# Antibody replacements against a putative DNA-binding protein from the TACK group

The target is a putative DNA-binding protein from the TACK group of archaea, and the binder is an antibody Fv.

Target sequence: MLEVQPPISRFFPFPQSNRAPIYLEPAELEALRLVDLEGLSQEDAGERMKVSRGTVWRLLQSARKKVVQALTEGRPIFINP

Starting design: VH: EVQLVESGGGLVQPGGSLRLSCAASGFILSLYYMHWVRQAPGKGLEWVAGIYSYTGYTYYADSVKGRFTISADTSKNTAYLQMNSLRAEDTAVYYCARRSRGPYPDLDYWGQGTLVTVSS VL: DIQMTQSPSSLSASVGDRVTITCRASQFIRYANVAWYQQKPGKAPKLLIYGVDNLQSGVPSRFSGSGSGTDFTLTISSLQPEDFATYYCQQYYENRYTFGQGTKVEIK

Predicted complex (target, then binder):
């Protein structure tokens, strides 16, 4: 297991806000990428991620809510590894 | 029902080693950041280590880096803290805690802790 | 990295009093992420407040959080006997957590 941390991804609203950022997890982002960007079914995304379809559903529910919350509230999105 | 149960604490001499376990139930451990937080007798909370099994990345407080190793066994839904080169100042109750999946990185569920005593 | 200093270290108050506990960061926190935990003797900590001012599910509404920058506050609007405990603030930075040293609240 490597001790090197991956890059941190941060997205900021304009104009900048001091509001607490929304933390989007790597697994949540991957679910969004596979299903909403790449167009895979939740079943196929689950196979890629080695989790159940139900788990993909839960990750998507959380991730979609977080993204919309950040956009509507003008909050940063932080993606820490 | 989410539960975290720590085990493996005990009495150990300085320089010794001990492995703590955190058995999780009610959620898939490998999909959550998992942390160890310790509390010396009569003292405050100190974060020790964290792991996110999905990415495989681990994180350590400076006070334990190089001596402690956090890991997880996804097939057993269990996180571990391997503690080597133990010192008297490592004496503490060790809590396992889960980071919530919410928008903030708060620690929403904690175990009851396991006592580690490092003494001659 | 960022140190969190709580004040007071301890306090005594009567049931019904308004109690305020502060937590000061050693550096300005532009994107503050502060949580508050309650710990009763012999028990694990319990999350009260997350994201500076959000009340955790199941926590009484007499608890509230506020603050920005370097100064963060936990307020108990009307202290109850079950609020006897030690309270910790906690800051998060790049997958690391830093706790304040604790504030012990004694009733009476």
């Amino acid at each position: 297991m490597l001790e090197v941390q991956p890059p941190i991804s941060r997205f900021f609203p304009f104009p900048q806000s001091n509001r607490a950022p929304i933390y989007l997890e790597p697994a949540e982002l991957e679910a969004l990428r596979l299903v909403d960007l790449e167009g895979l079914s939740q079943e196929d995304a689950g196979e890629r991620m080695k989790v159940s379809r139900g788990t993909v559903w839960r990750l998507l529910q959380s991730a979609r809510k977080k993204v919309v919350q950040a956009l509507t509230e003008g909050r940063p999105i932080f993606i820490n590894p | 029902e989410v539960q975290l149960v720590e085990s493996g604490g005990g009495l150990v001499q300085p320089g010794g080693s001990l492995r703590l376990s955190c058995a999780a139930s009610g959620f898939i451990l490998s999909l959550y950041y998992m942390h160890w937080v310790r509390q010396a007798p009569g003292k405050g909370l100190e974060w020790v280590a964290g792991i996110y099994s999905y990415t495989g990345y681990t994180y350590y407080a400076d006070s334990v880096k190089g001596r402690f190793t956090i890991s997880a066994d996804t097939s057993k839904n269990t996180a571990y803290l391997q503690m080597n080169s133990l010192r008297a100042e490592d004496t503490a109750v060790y809590y396992c805690a889960r980071r919530s999946r919410g928008p903030y990185p708060d620690l929403d569920y904690w175990g009851q802790g396991t006592l580690v005593t490092v003494s001659s | 990295d960022i140190q969190m200093t709580q004040s007071p270290s301890s306090l005594s108050a009567s049931v019904g009093d308004r109690v305020t506990i502060t937590c000061r960061a050693s550096q300005f926190i532009r994107y503050a992420n502060v949580a508050w935990y309650q710990q009763k003797p012999g028990k694990a900590p319990k999350l009260l407040i997350y994201g500076v001012d959000n009340l955790q599910s199941g926590v009484p509404s007499r608890f509230s959080g506020s603050g920005s920058g370097t100064d963060f506050t936990l307020t108990i609007s009307s202290l109850q006997p079950e609020d006897f405990a030690t309270y910790y603030c906690q800051q998060y930075y790049e997958n690391r957590y830093t706790f304040g040293q604790g504030t012990k609240v004694e009733i009476k």

The site centers on the target's stretch from Asn18 to Glu28, which includes a short strand at Ile22 and Tyr23. Around it lie helical residues such as Met49 and Lys66, and the C-terminal segment from Arg75 to Pro81. Numbering is sequential along each chain and follows no antibody convention. All structures and outcomes here are computed from predicted models of the interface, not measured.

## Trial 1

This trial puts valine in place of heavy-chain Pro105 (CDR-H3) and aspartate in place of light-chain Tyr31 (CDR-L1). The proline rests on target Tyr23. The tyrosine lies against target Phe12, Asn18, Pro21, Pro76 and Phe78 and hydrogen-bonds to Gln16.

The variant ranks far worse, so the starting design remains the working design. No reliable pose emerges. A charge on that largely nonpolar patch may be costly, as may a looser CDR-H3, but the effects cannot be separated.

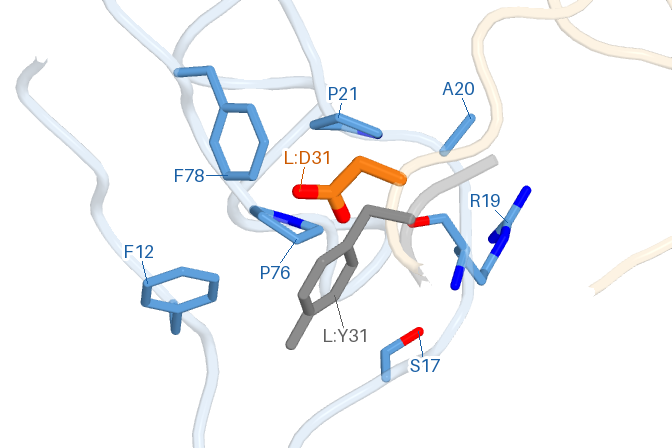
Aspartate (orange) in place of light-chain Tyr31 (gray), overlaid on the earlier pose, with target residues including Phe12, Pro21 and Phe78 in blue. Dashes in these pictures mark polar contacts in a single prediction; only those that persist from model to model count as bonds in the text.

## Trial 2

The heavy chain takes arginine in place of Tyr33 (CDR-H1) and glycine in place of Pro103 (CDR-H3). Tyr33 touches target Glu25 and Pro81 and hydrogen-bonds to the backbone of Asn80 and Pro81. Pro103 contacts target Ile22 and shares a backbone hydrogen bond with Tyr23.

The pair is predicted to bind better, and both replacements enter the working design. Those hydrogen bonds persist, and heavy-chain Arg33 and Arg99 now form salt bridges with target Glu25. Heavy-chain Arg101 gives up its own bridge to Glu25 and its contact with target Ser62, while heavy-chain Gly102 loses a hydrogen bond to target Lys66. Better charge pairing may explain the gain, though neither replacement is tested alone.

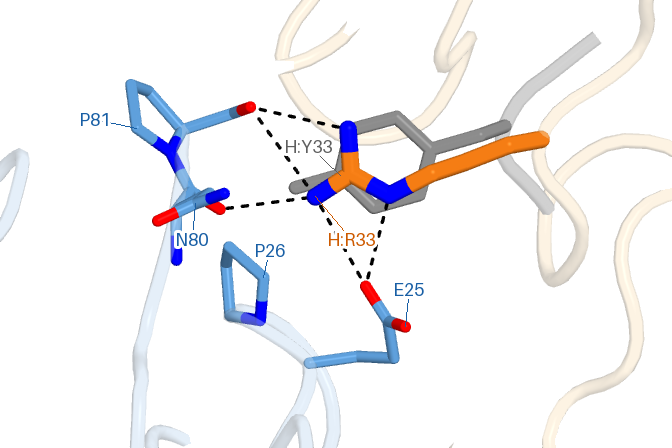
Arginine in place of heavy-chain Tyr33, with target Glu25, Pro26, Asn80 and Pro81.

## Trial 3

Tyrosine goes in place of heavy-chain Thr55 (CDR-H2), which touches target Pro26, and leucine in place of heavy-chain Gly103, the backbone partner of target Tyr23.

The combination is computed to be strongly unfavorable and is dropped. Its pose is too uncertain for contacts to be read. Either larger side chain could be crowding the interface.

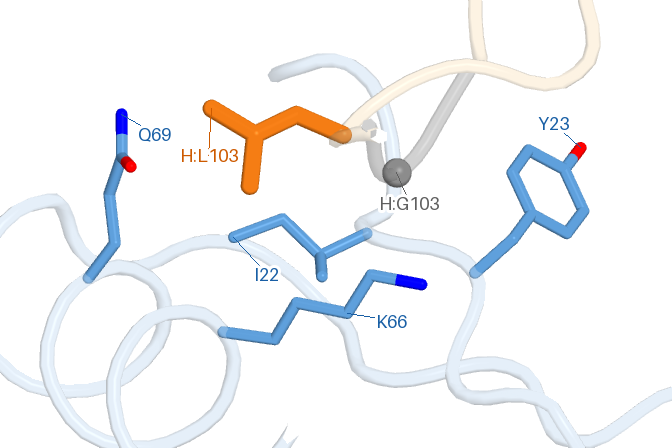
Leucine in place of heavy-chain Gly103, with target Ile22, Tyr23, Lys66 and Gln69.

## Trial 4

The only replacement is lysine in place of heavy-chain Gly103, which meets target Tyr23 backbone to backbone.

It ranks far below the working design, and glycine stays. The complex cannot be modelled with confidence. A long, positive side chain plausibly fits badly where the loop runs close to the target strand, near target Lys66 and Arg75.

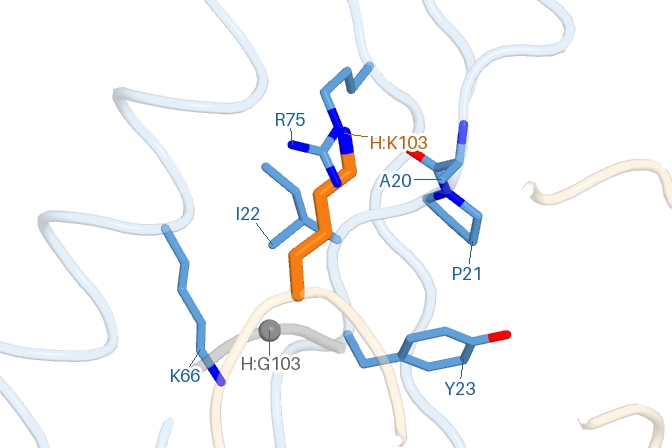
Lysine in place of heavy-chain Gly103, overlaid on the earlier pose, with target Ile22, Tyr23, Lys66 and Arg75.

## Trial 5

This trial combines tryptophan in place of heavy-chain Gly103 with valine in place of light-chain Tyr31. The glycine bonds to the backbone of target Tyr23, and the tyrosine covers the patch around target Pro76 and Phe78.

Predicted binding is much worse, and neither is kept. There is no dependable pose to inspect. Tryptophan may be too bulky, valine may be too short to cover the patch, or both.

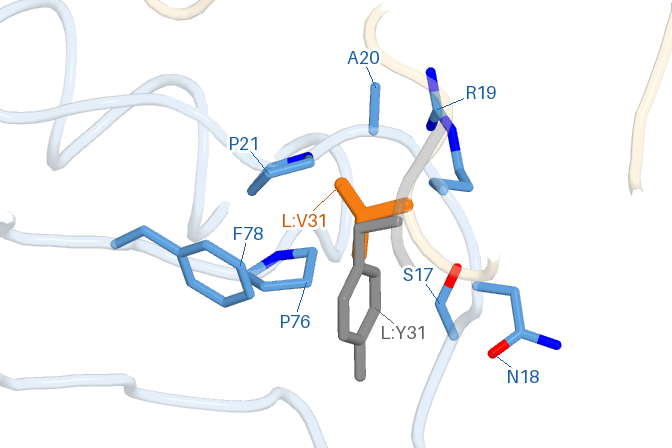
Valine in place of light-chain Tyr31, overlaid on the earlier pose, with target Asn18, Pro21, Pro76 and Phe78.

## Trial 6

Glutamate goes in place of heavy-chain Arg99, a CDR-H3 residue that forms a salt bridge with target Glu25.

The replacement is expected to reduce affinity, so arginine remains. Glu99 sits close to the target's Glu25, and trading an attraction for a repulsion between carboxylates is the likely cost.

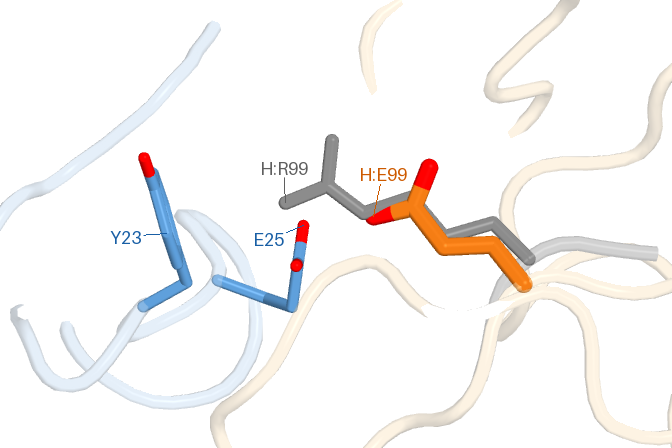
Glutamate in place of heavy-chain Arg99, with target Tyr23 and Glu25.

## Trial 7

CDR-H3 receives lysine in place of heavy-chain Arg101. In the working design, this arginine forms a salt bridge with target Glu28, and its backbone hydrogen-bonds to target Lys66.

The variant ranks about the same and is not adopted. Lysine keeps the backbone bond but lacks the salt bridge, which suggests that the bridge contributes little.

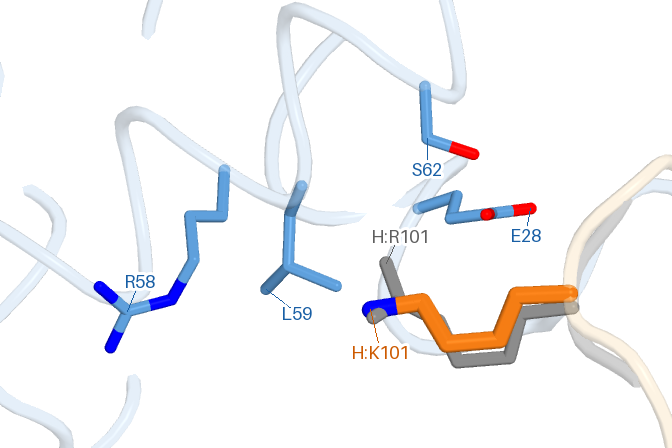
Lysine in place of heavy-chain Arg101, with target Glu28, Arg58, Leu59 and Ser62.

## Trial 8

Arginine goes in place of light-chain Tyr31, which contacts target Phe12, Asn18, Pro21, Pro76 and Phe78 and hydrogen-bonds to Gln16.

This is computed to be highly unfavorable, and tyrosine is retained. No trustworthy pose results, but a charged guanidinium group is probably a poor substitute for an aromatic ring among prolines and phenylalanines.

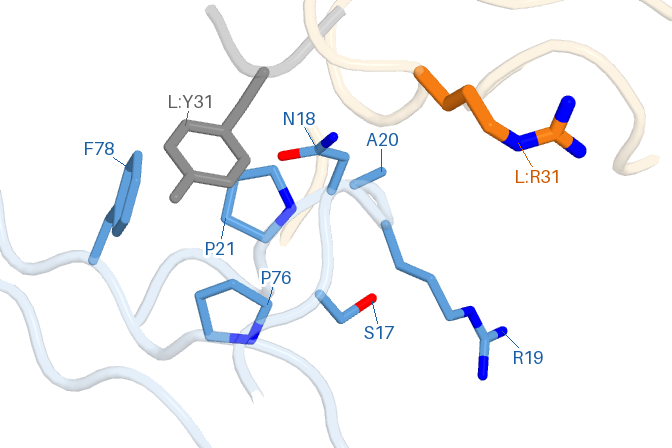
Arginine in place of light-chain Tyr31, overlaid on the earlier pose, with target Asn18, Arg19, Pro21, Pro76 and Phe78.

## Trial 9

CDR-H2 takes leucine in place of heavy-chain Tyr52, which leans on target Pro26.

Predicted binding is essentially unchanged, and the working design keeps tyrosine. Leucine reaches the same proline, so nonpolar contact seems sufficient here, with or without a ring.

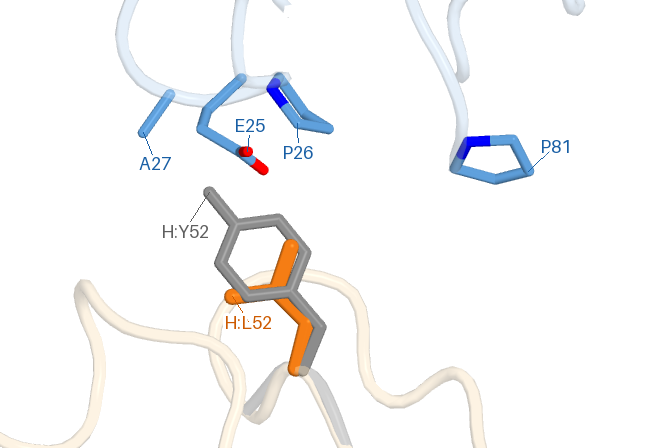
Leucine in place of heavy-chain Tyr52, with target Glu25, Pro26, Ala27 and Pro81.

## Trial 10

Lysine goes in place of heavy-chain Arg99, a salt-bridge partner of target Glu25.

The two versions rank about level, and arginine stays. Lysine preserves the bridge, while light-chain Asn95 gains packing and a hydrogen bond with target Asn80. Taken with the glutamate result, this suggests that position 99 depends more on positive charge than on the group carrying it.

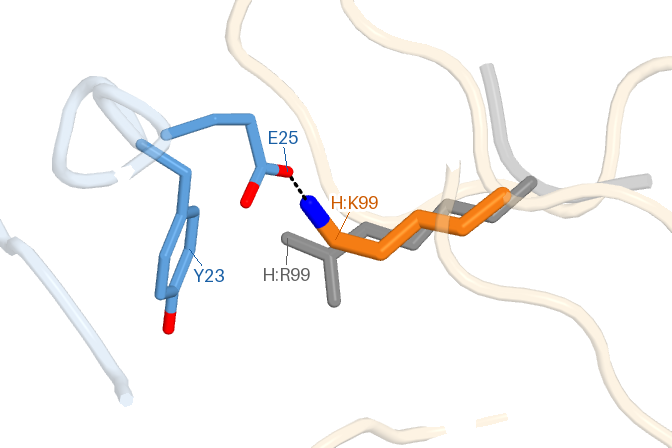
Lysine in place of heavy-chain Arg99, with target Tyr23 and Glu25.

## Trial 11

This trial puts arginine in place of heavy-chain Ser30, a CDR-H1 residue with no consistent target contact.

The replacement is expected to enhance affinity and joins the working design. Arg30 hydrogen-bonds to the backbone of target Met49 and Lys50, probably because it spans a gap that serine cannot. That appears to outweigh the losses: heavy-chain Leu31 leaves target Thr55, heavy-chain Tyr54 leaves target Met1, and heavy-chain Arg101 no longer pairs with target Glu28.

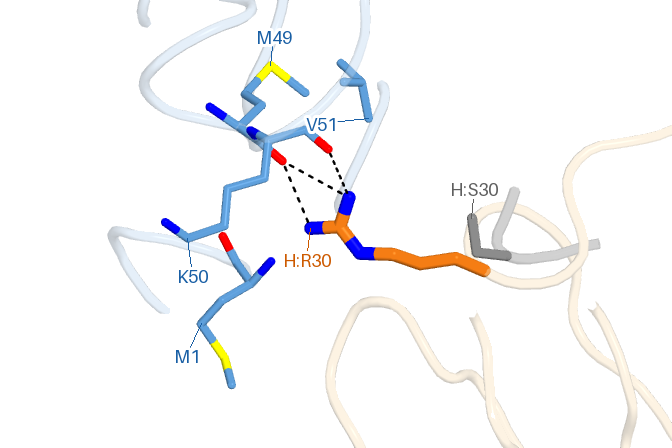
Arginine in place of heavy-chain Ser30, with target Met1, Met49, Lys50 and Val51.

## Trial 12

Threonine goes in place of light-chain Tyr31, which still spans target Phe12, Asn18, Pro21, Pro76 and Phe78.

The variant ranks worse and is set aside. Threonine touches only target Pro21, so the likely cause is that a short side chain leaves most of the patch uncovered.

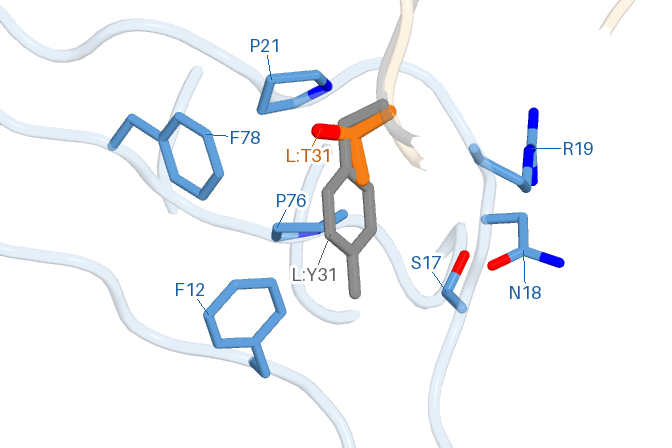
Threonine in place of light-chain Tyr31, with target Phe12, Asn18, Pro21, Pro76 and Phe78.

## Trial 13

Glycine goes in place of heavy-chain Arg101, whose remaining contact is a hydrogen bond from its backbone to target Lys66.

The change is computed to be favorable and is carried forward. Glycine keeps that bond, and heavy-chain Tyr57 gains contact with target Gln5. The contacts do not fully explain the gain. Removing an unpaired positive side chain near target Lys66, or freeing the loop backbone, may help.

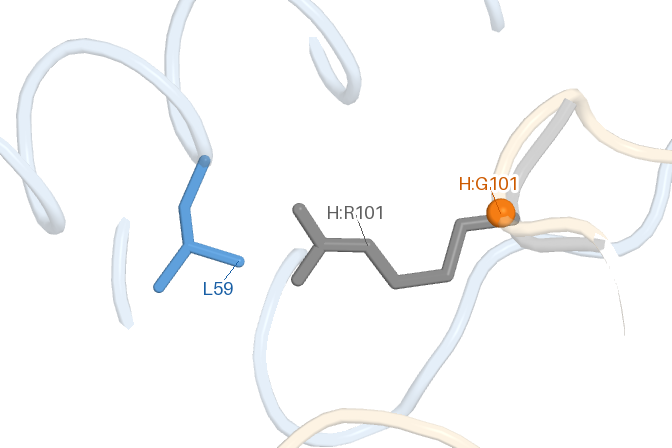
Glycine in place of heavy-chain Arg101, with target Leu59.

## Trial 14

The heavy chain takes glycine in place of Tyr59 (CDR-H2) and tyrosine in place of Gly103. The old residues hydrogen-bond to the target backbone at Pro81 and Tyr23, respectively.

This variant is predicted to bind far worse and is discarded. Gly59 makes no lasting contact. Tyr103 keeps the backbone bond, lies against target Ile22, Lys66 and Gln69, and hydrogen-bonds to Gln69. Meanwhile, heavy-chain Arg33, Thr55 and Tyr57 lose their packing against target Glu25, Pro81 and Gln5, respectively. The loss of Tyr59, a shift forced by the new ring, or both could outweigh the added contacts.

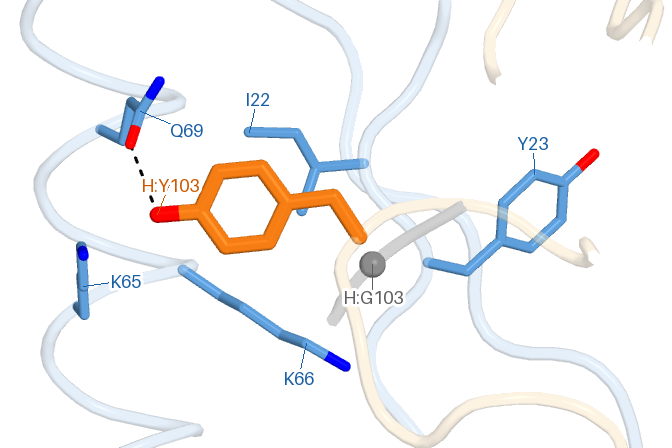
Tyrosine in place of heavy-chain Gly103, with target Ile22, Tyr23, Lys66 and Gln69.

## Trial 15

Leucine goes in place of light-chain Tyr31, on the patch formed by target Phe12, Asn18, Pro21, Pro76 and Phe78.

The result is computed to be roughly neutral, and tyrosine remains. Leucine contacts target Asn18, Pro76 and Phe78, while light-chain Arg30 loses its hydrogen bond to Asn18. The contrast with threonine suggests that hydrophobic coverage of Pro76 and Phe78 matters more than aromaticity.

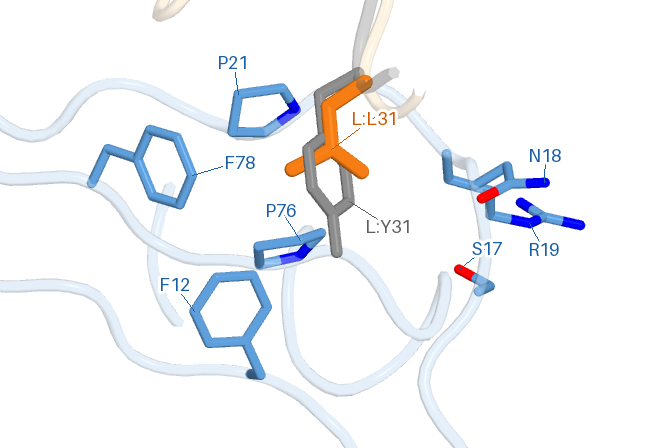
Leucine in place of light-chain Tyr31, with target Phe12, Asn18, Pro21, Pro76 and Phe78.

## Trial 16

This trial pairs leucine in place of heavy-chain Ile28 (CDR-H1) with isoleucine in place of light-chain Arg30 (CDR-L1). Ile28 only grazes target Thr55, while the arginine lies against target Asn18 and hydrogen-bonds to it.

The ranking hardly moves, and neither replacement is adopted. Leu28 is just as marginal at target Thr55, and Ile30 merely brushes target Asn18. Both positions seem peripheral, although offsetting effects cannot be excluded.

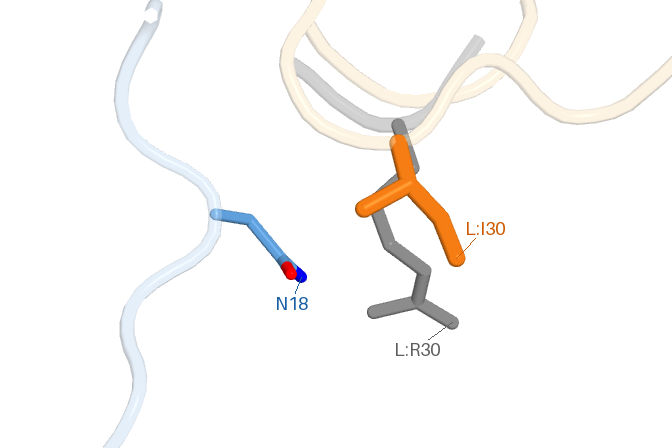
Isoleucine in place of light-chain Arg30, with target Asn18.

## The final design

The best design is the working design from trial 13, which ranks far better than the start and has a confidently predicted interface. Its replacements are all in the heavy chain: arginine in place of Ser30 and Tyr33, and glycine in place of Arg101 and Pro103.

Final design: VH: EVQLVESGGGLVQPGGSLRLSCAASGFILRLYRMHWVRQAPGKGLEWVAGIYSYTGYTYYADSVKGRFTISADTSKNTAYLQMNSLRAEDTAVYYCARRSGGGYPDLDYWGQGTLVTVSS VL: DIQMTQSPSSLSASVGDRVTITCRASQFIRYANVAWYQQKPGKAPKLLIYGVDNLQSGVPSRFSGSGSGTDFTLTISSLQPEDFATYYCQQYYENRYTFGQGTKVEIK

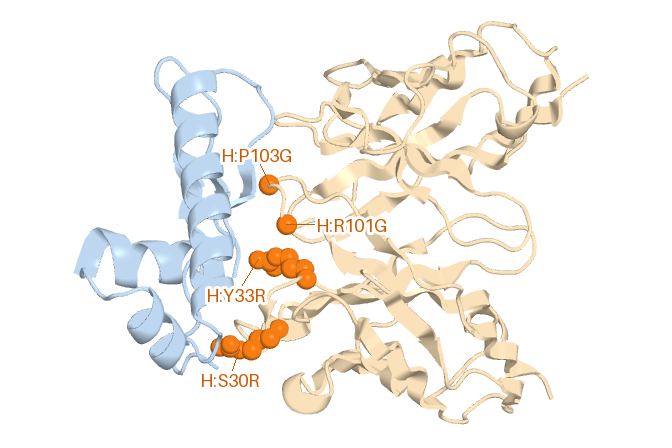
The whole final complex, with the target in pale blue, the binder in pale orange and the side chains that differ from the start as orange spheres.

## What this target wants from a binder

The predictions favor positive charge beside target Glu25, supplied by heavy-chain Arg33 and by arginine or lysine at heavy-chain position 99. They also favor a long hydrogen-bond donor at heavy-chain position 30, reaching the backbone of target Met49.

At heavy-chain positions 101 and 103, the backbone makes the bonds to target Lys66 and Tyr23, and glycine suits both. Its benefit is isolated at 101, whereas at 103 it displaces proline only together with Arg33.

The patch around target Pro76 and Phe78 favors a sizeable hydrophobic residue at light-chain position 31, where tyrosine and leucine rank alike. Either also serves at heavy-chain position 52, against target Pro26. Heavy-chain Tyr54 and Tyr104 and light-chain Tyr92 and Glu94 contribute modelled contacts too, but their importance is untested.

The predictions disfavor negative charge at heavy-chain position 99 and charged or short side chains at light-chain position 31. They also argue against bulk at heavy-chain position 103: every variant with a large residue there ranks far worse, although only lysine is tested alone.